# Fitting a small helical binder to a Pseudomonas acetyltransferase

The target is an acetyltransferase from Pseudomonas.

Target sequence: MHRLIQDFTQPHTDFLVWANGRNSLEDARANLQTAVDNFNADQNEYKFLIIDNSCDALVGCISLFIRDLRIPHLEIGYWIGTDSMGKGYASEACALVRDLAVEFFNAKRIDLTTARRNTRSINVAERCGFECEAVLSNARVDNAGVVDDTCVYVFKGASR

The binder is an 88-residue minibinder, and this is the starting design: SDEFFRDFARDPQGQLTAIGLFLLAINAANRQLGLTPEQQRRLARARARLEALQARVRAGGLSEEEREEIVDALEEIRDELQEIVAEN

Structure prediction before any mutation:
């Protein structure tokens, strides 16, 4: 059994947490209280947990960053657990968070950056209507220490 | 769209998420925008409304009419925040 990385004690995010009544209510309550306390510390990131409601499994997380409200310019970043990849969770979450950015913030620009070799993430971006605006050569290093490019995918909101 | 927003905020989980997103927007506006004193007062009123709505949603036991009142209030707050951002 693979262990998902679920430690959302990050002091700077709100969480959307599913509780099914069988899981520890105290853990859910503590996570919510921590998010409320940390929200009051002037954060520009809203973090969501991605939960498969059919089995209450935590499958990953997705964040919405406020980059420049004057535009508005936001960014999406996400992570899916290794055992949960390839099942459409990322596309579903990305589409929802993209729509939240447009609807709640009137986003004109939403970034999603990923490694050029990360074909899963590229496919997610393209399915969600993002277009590649730039490839930044030699702009990141992967977990094995290998240099890779960064792809800058952008979703542009409806013009006014 | 109004339909998307109202559908998202129809249940308590969506309502709490919307409230959280709006509180984040208020914090970002205070840091990133050059707000006039009037705009600051409008944001402070919006924050107070959001905190009151949050308490009502967390308490539970809301009738269908009360749930719709909350969605209406959240929609008004969204429009107010978007107006303040557009003024800057």
């Amino acid at each position: 059994m693979h262990r998902l990385i679920q430690d959302f004690t990050q002091p700077h995010t709100d969480f959307l947490v599913w509780a099914n009544g069988r899981n520890s209510l105290e853990d859910a309550r503590a996570n919510l209280q921590t998010a409320v306390d940390n929200f009051n510390a002037d954060q520009n990131e809203y973090k969501f947990l991605i939960i498969d409601n059919s089995c209450d499994a935590l499958v990953g997380c997705i964040s919405l960053f406020i980059r420049d409200l004057r535009i508005p310019h936001l960014e999406i970043g996400y992570w899916i657990g290794t055992d949960s990849m390839g099942k459409g969770y990322a596309s579903e979450a990305c589409a929802l968070v993209r729509d939240l950015a447009v609807e709640f913030f009137n986003a004109k620009r939403i970034d999603l950056t990923t490694a050029r070799r990360n074909t899963r993430s590229i496919n997610v971006a393209e399915r969600c209507g993002f277009e590649c605006e730039a490839v930044l050569s030699n702009a990141r290093v992967d977990n094995a220490g290998v240099v890779d490019d960064t792809c800058v995918y952008v979703f542009k909101g409806a013009s006014r | 769209s109004d339909e998307f927003f109202r559908d998202f905020a129809r249940d308590p989980q969506g309502q709490l998420t919307a409230i959280g997103l709006f509180l984040l927007a208020i914090n970002a506006a205070n840091r990133q925008l050059g707000l006039t004193p009037e705009q600051q007062r409008r944001l402070a009123r919006a924050r107070a409304r959001l905190e009151a709505l949050q308490a009502r949603v967390r308490a539970g036991g809301l009738s269908e009419e009360e749930r719709e009142e909350i969605v209406d209030a959240l929609e008004e707050i969204r429009d107010e925040l978007q107006e303040i951002v557009a003024e800057n």

Every structure here is modelled, and every verdict on binding is computed from those models, not measured.

## A18→Y + R31→N

We begin on the binder's second helix. In the starting design, our first current lead, A18 sits against target F104, and the side chain of R31 hydrogen-bonds to target N44.

With both replacements, the variant is a poorer predicted binder, so the lead stays. N31 keeps a hydrogen bond to N44, but Y18 only grazes target L100. The binder shifts, and its F8 loses F104. Perhaps tyrosine is too bulky for this spot, though the pair doesn't prove it.

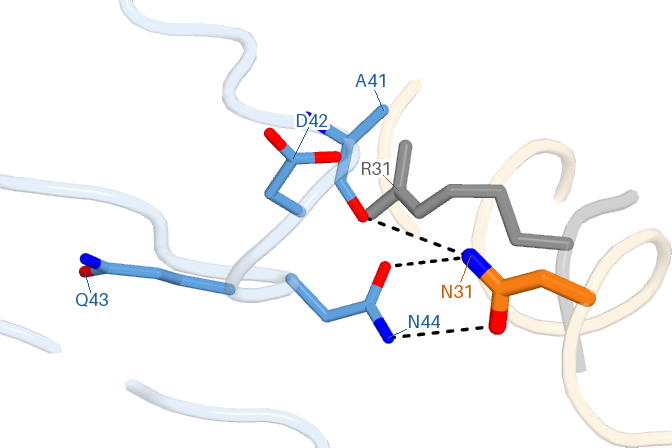
Close-up of R31→N, with the old side chain in gray, the new one in orange and target residues A41, D42, Q43 and N44 in blue. The close-ups each come from a single predicted structure, whose polar contacts are dashed; the discussion ignores those that don't recur across predictions.

## N27→H

N27, also on helix 2, makes only slight contact with target F39. Here it becomes histidine, and nothing else changes.

The modelled interaction gets much weaker, and the lead is unchanged. The prediction doesn't settle on a trustworthy placement, so there are no new contacts to read and the cause stays open.

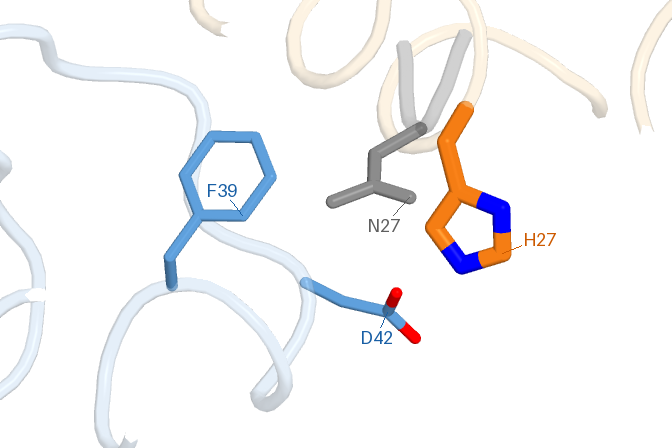
N27→H laid onto the earlier design's pose, near target residues F39 and D42.

## L21→M + L24→H

These two leucines sit deep in the contact. L21 touches target Y46, L100, F104 and F105; L24 touches F39, N44, Y46 and I66.

The variant comes out level with the current lead, which we keep. M21 holds all of L21's partners and adds F48. The H24 side chain hydrogen-bonds to the target backbone at Q43 and E45, but loses F39. A plausible reading is that new polar contacts offset lost nonpolar ones.

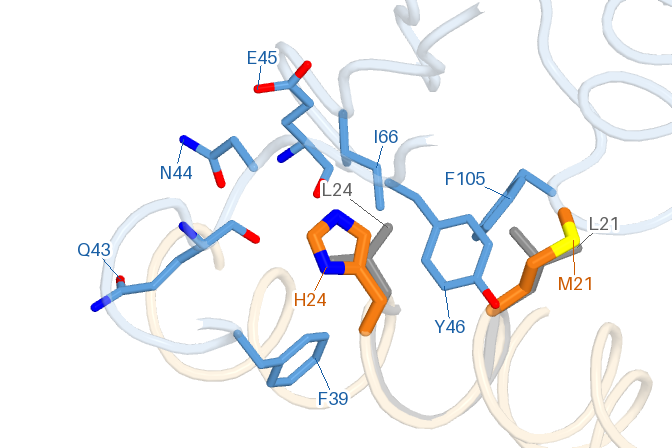
L24→H and L21→M, with the old binder laid onto the new pose, around target residues F39, Q43, N44, E45, Y46, I66 and F105.

## A18→F

Back to A18, the small residue against target F104. This time phenylalanine goes in alone.

It comes out behind in the prediction, and the lead stands. F18 rests on target L100 instead of F104, the binder shifts, and F8 again loses F104. Phenylalanine is nonpolar, so polarity is not the obvious problem; size is the likelier one.

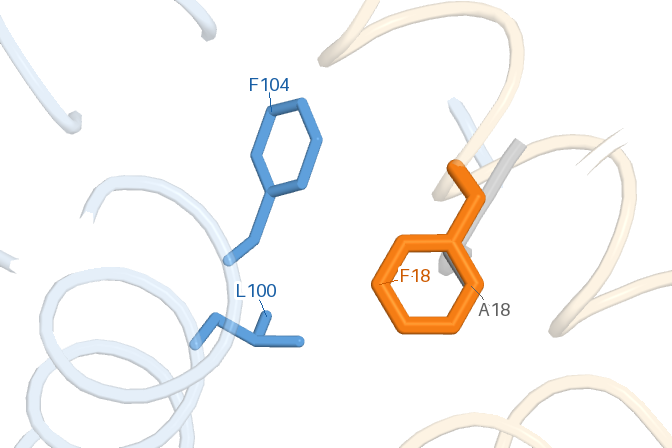
Close-up of A18→F beside target residues L100 and F104.

## F5→M + L21→N

F5, on the first helix, lies against target F104. L21 reaches Y46, L100, F104 and F105, as before. One replacement keeps a nonpolar side chain; the other brings in a polar one.

Predicted affinity decreases sharply, and the variant is dropped. No dependable pose emerges. Asparagine among nonpolar target side chains is a reasonable suspect, but F5→M changes at the same time, so the blame can't be assigned.

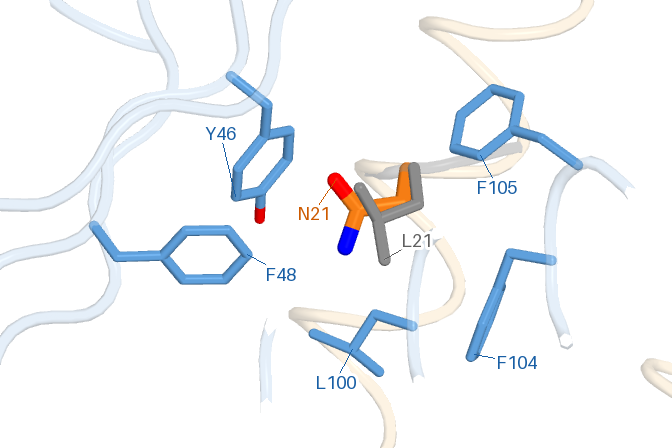
L21→N laid onto the earlier design's pose, near target residues Y46, F48, L100, F104 and F105.

## Q13→Y

Q13, near the start of helix 2, touches target L16. Tyrosine offers a larger, aromatic side chain.

The prediction barely moves, and the lead is kept. The binder shifts, and Y13 now meets target R22, D27 and N31 rather than L16. One set of contacts seems to replace another without a clear gain.

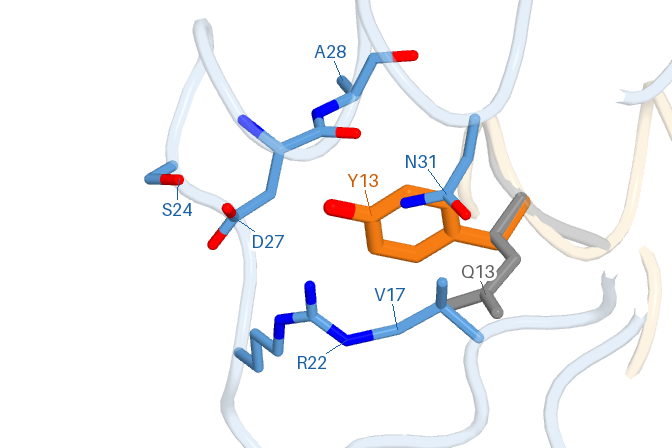
Q13→Y, with the old binder laid onto the new pose, near target residues V17, R22, S24, D27, A28 and N31.

## L23→H + A29→I

L23 has no steady contact with the target, and A29 only brushes target L69. Both are on helix 2.

Together the replacements make a poorer predicted binder, and the lead remains. H23 still finds no steady partner. I29 does settle against L69, while the binder's L21 loses target F105. That loss may outweigh the gain, but the pair doesn't show which replacement matters.

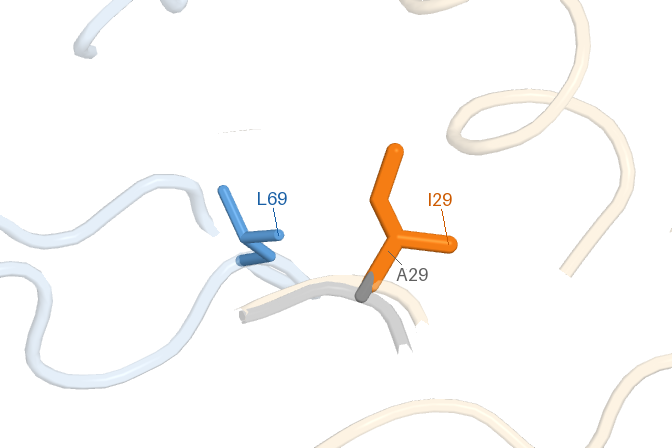
Close-up of A29→I beside target residue L69.

## A18→E + A28→L

Two alanines change here: A18, against target F104, and A28, against target I66. One gains a negative charge, the other a larger nonpolar side chain.

The modelled interaction is far weaker, so the lead stands. No reliable pose remains to compare. A charge facing F104 is unfavorable in principle, but the share due to leucine at 28 is unknown.

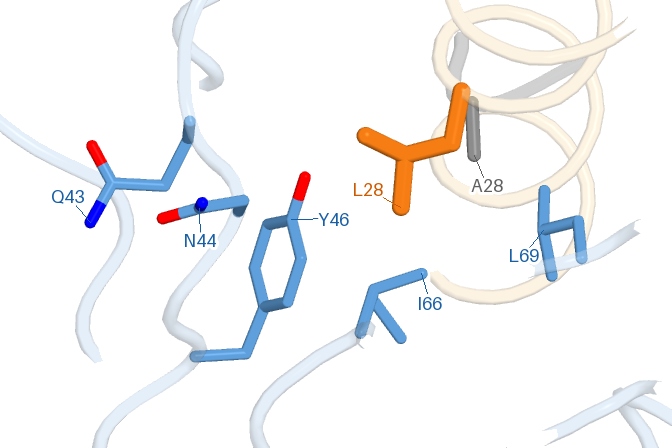
Close-up of A28→L near target residues Q43, N44, Y46, I66 and L69.

## F4→I + R31→K

F4, on helix 1, covers target D99, L100 and E103. R31 hydrogen-bonds to target N44. Isoleucine keeps position 4 nonpolar, and lysine keeps the positive charge at 31.

The variant falls behind the current lead and is set aside. I4 retains only a light touch on E103, and K31 merely grazes D42 and N44. Both positions lose contact, so similar polarity or charge appears not to be enough.

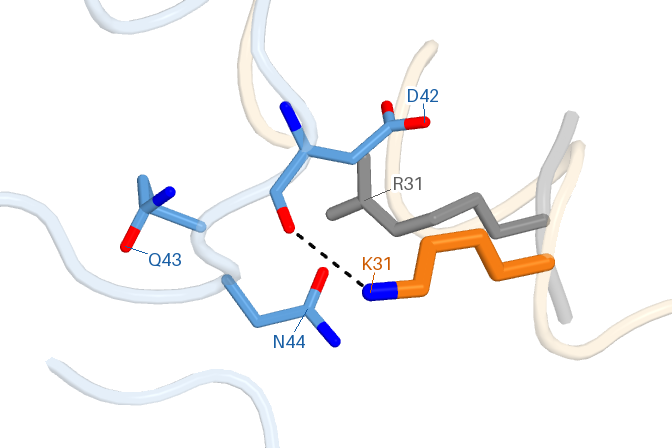
Close-up of R31→K near target residues D42, Q43 and N44.

## A28→D

A28 returns, this time alone, with aspartate replacing the alanine that sits against target I66.

Predicted affinity decreases, and the lead holds. D28 touches both I66 and L69, yet the side chain of Q32 loses its hydrogen bond to the target backbone at L69. A negative charge beside two nonpolar side chains is a likely cost.

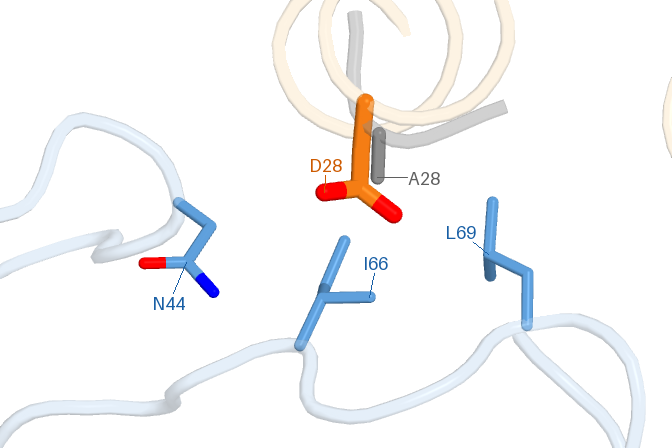
Close-up of A28→D near target residues N44, I66 and L69.

## A29→I

Now the isoleucine at 29 is tried without a partner. A29 brushes target L69.

Even alone, it ranks below the current lead in the prediction. I29 also just brushes L69, so the contacts don't explain the drop.

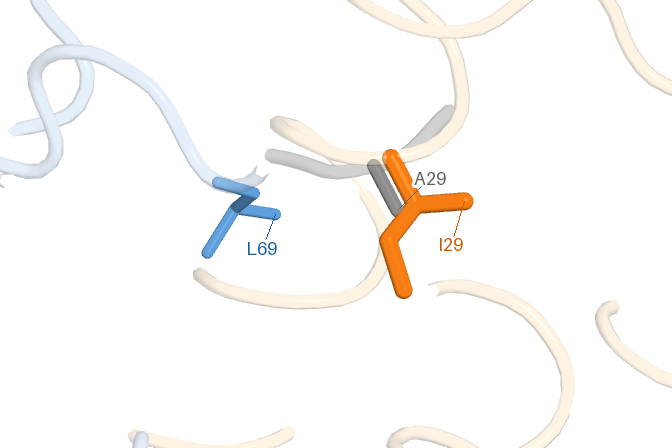
Close-up of A29→I beside target residue L69.

## T17→I + A25→Y

T17 touches target Y46 and F48, and A25 touches target F105. Both replacements add size on helix 2.

The variant comes out ahead and becomes the current lead. I17 has only light contact with Y46 and F48, while Y25 spans L69 and F105. Elsewhere, F4 gains L96, and the Q82 side chain gains a hydrogen bond to the backbone of F104 and contact with N106. Y25's larger aromatic surface may help, but the two replacements are never separated.

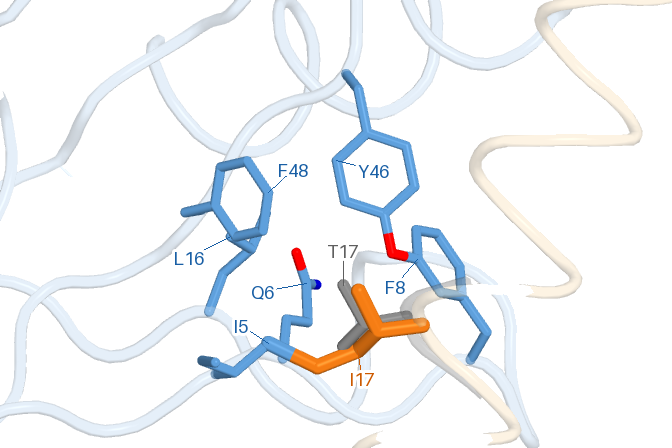
Close-up of T17→I near target residues I5, Q6, F8, L16, Y46 and F48.

## F8→L + A18→F

From the new lead, F8 gives up its ring while A18 gains one. F8 touches target L100 and F104; A18 touches F104.

This is a much poorer predicted binder, and the lead stays. L8 has no steady target contact. F18 reaches L100 and F104, but F4 loses L96 and Q82 loses N106. The extra ring at 18 evidently doesn't make up for what goes missing, though the shares can't be divided.

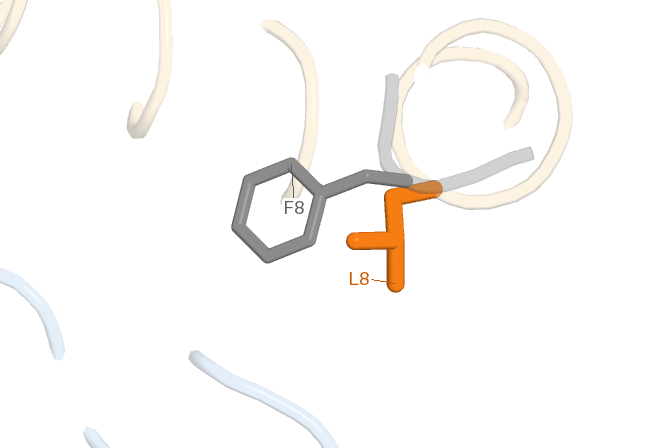
F8→L, with the old binder laid onto the new pose; no target residue is close enough to be drawn.

## L24→F

In the current lead, L24 touches target N44, E45, Y46 and I66. Phenylalanine replaces it, alone.

The modelled interaction gets stronger, and this variant takes over as the lead. F24 keeps all four partners and adds F39 and F105. The likely reason is that a larger aromatic side chain covers more of this largely nonpolar patch.

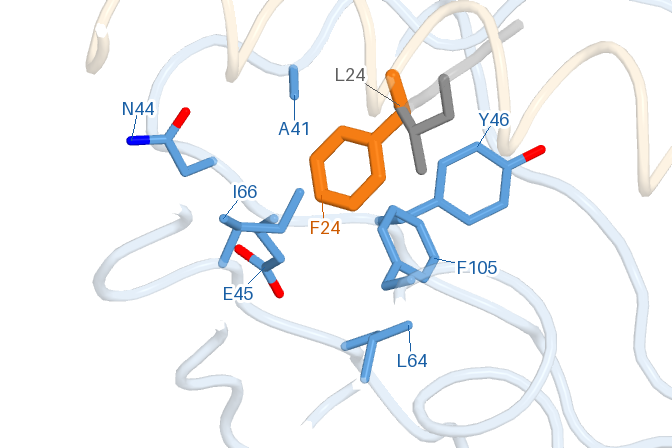
Close-up of L24→F near target residues A41, N44, E45, Y46, L64, I66 and F105.

## A29→I + A44→D

A29 still brushes target L69. A44, on the third helix, has no steady target contact.

The variant roughly ties with the lead, which is retained. I29 now rests on L69, D44 touches nothing steadily, and the binder shifts. The added contact brings no clear predicted benefit.

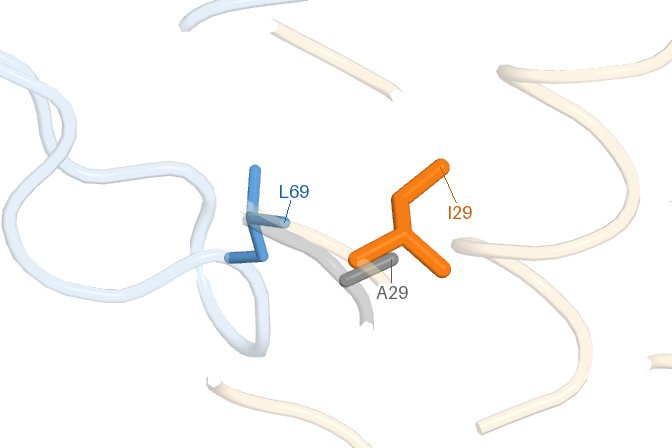
Close-up of A29→I beside target residue L69.

## The overall best

The best design carries T17→I, A25→Y and L24→F, and is predicted to bind far better than the start: SDEFFRDFARDPQGQLIAIGLFLFYINAANRQLGLTPEQQRRLARARARLEALQARVRAGGLSEEEREEIVDALEEIRDELQEIVAEN

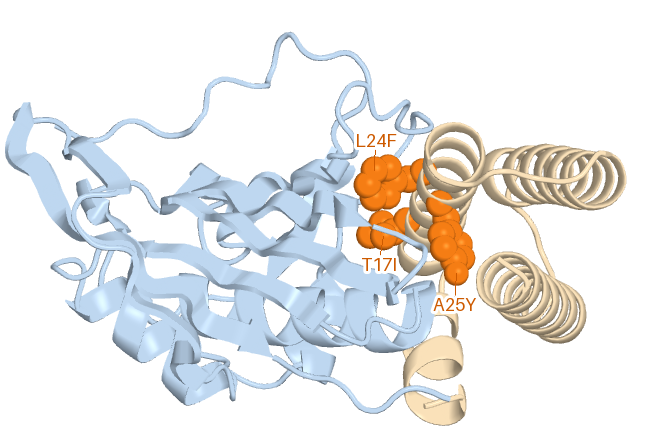
The whole final complex, with the target in pale blue, the binder in pale orange and the side chains that differ from the start as orange spheres.

## What this target wants from a binder

The predictions favor a broad nonpolar face. On helix 1, F4, F5 and F8 cover target L96, L100 and F104; every variant that replaces one of them falls behind, always with a second change. On helix 2, position 21 wants a nonpolar side chain, and methionine looks tolerable. Position 24 favors phenylalanine, which reaches F39, Y46, I66 and F105. Tyrosine at 25 looks useful against L69 and F105, though its credit is shared with I17.

Size needs care. Position 18 favors alanine: phenylalanine alone falls behind, and the paired variants with larger residues there do too. At 28, keep alanine and avoid aspartate; leucine is unresolved. Isoleucine at 29 never helps.

Polar side chains belong at the edges. R31 bonds to N44, while Q32 and Q82 bond to the target's backbone. Lysine at 31 loses that bond and asparagine keeps it, but both were tested only in losing pairs. Finally, leave N27 alone: histidine there is costly, for reasons the models don't reveal.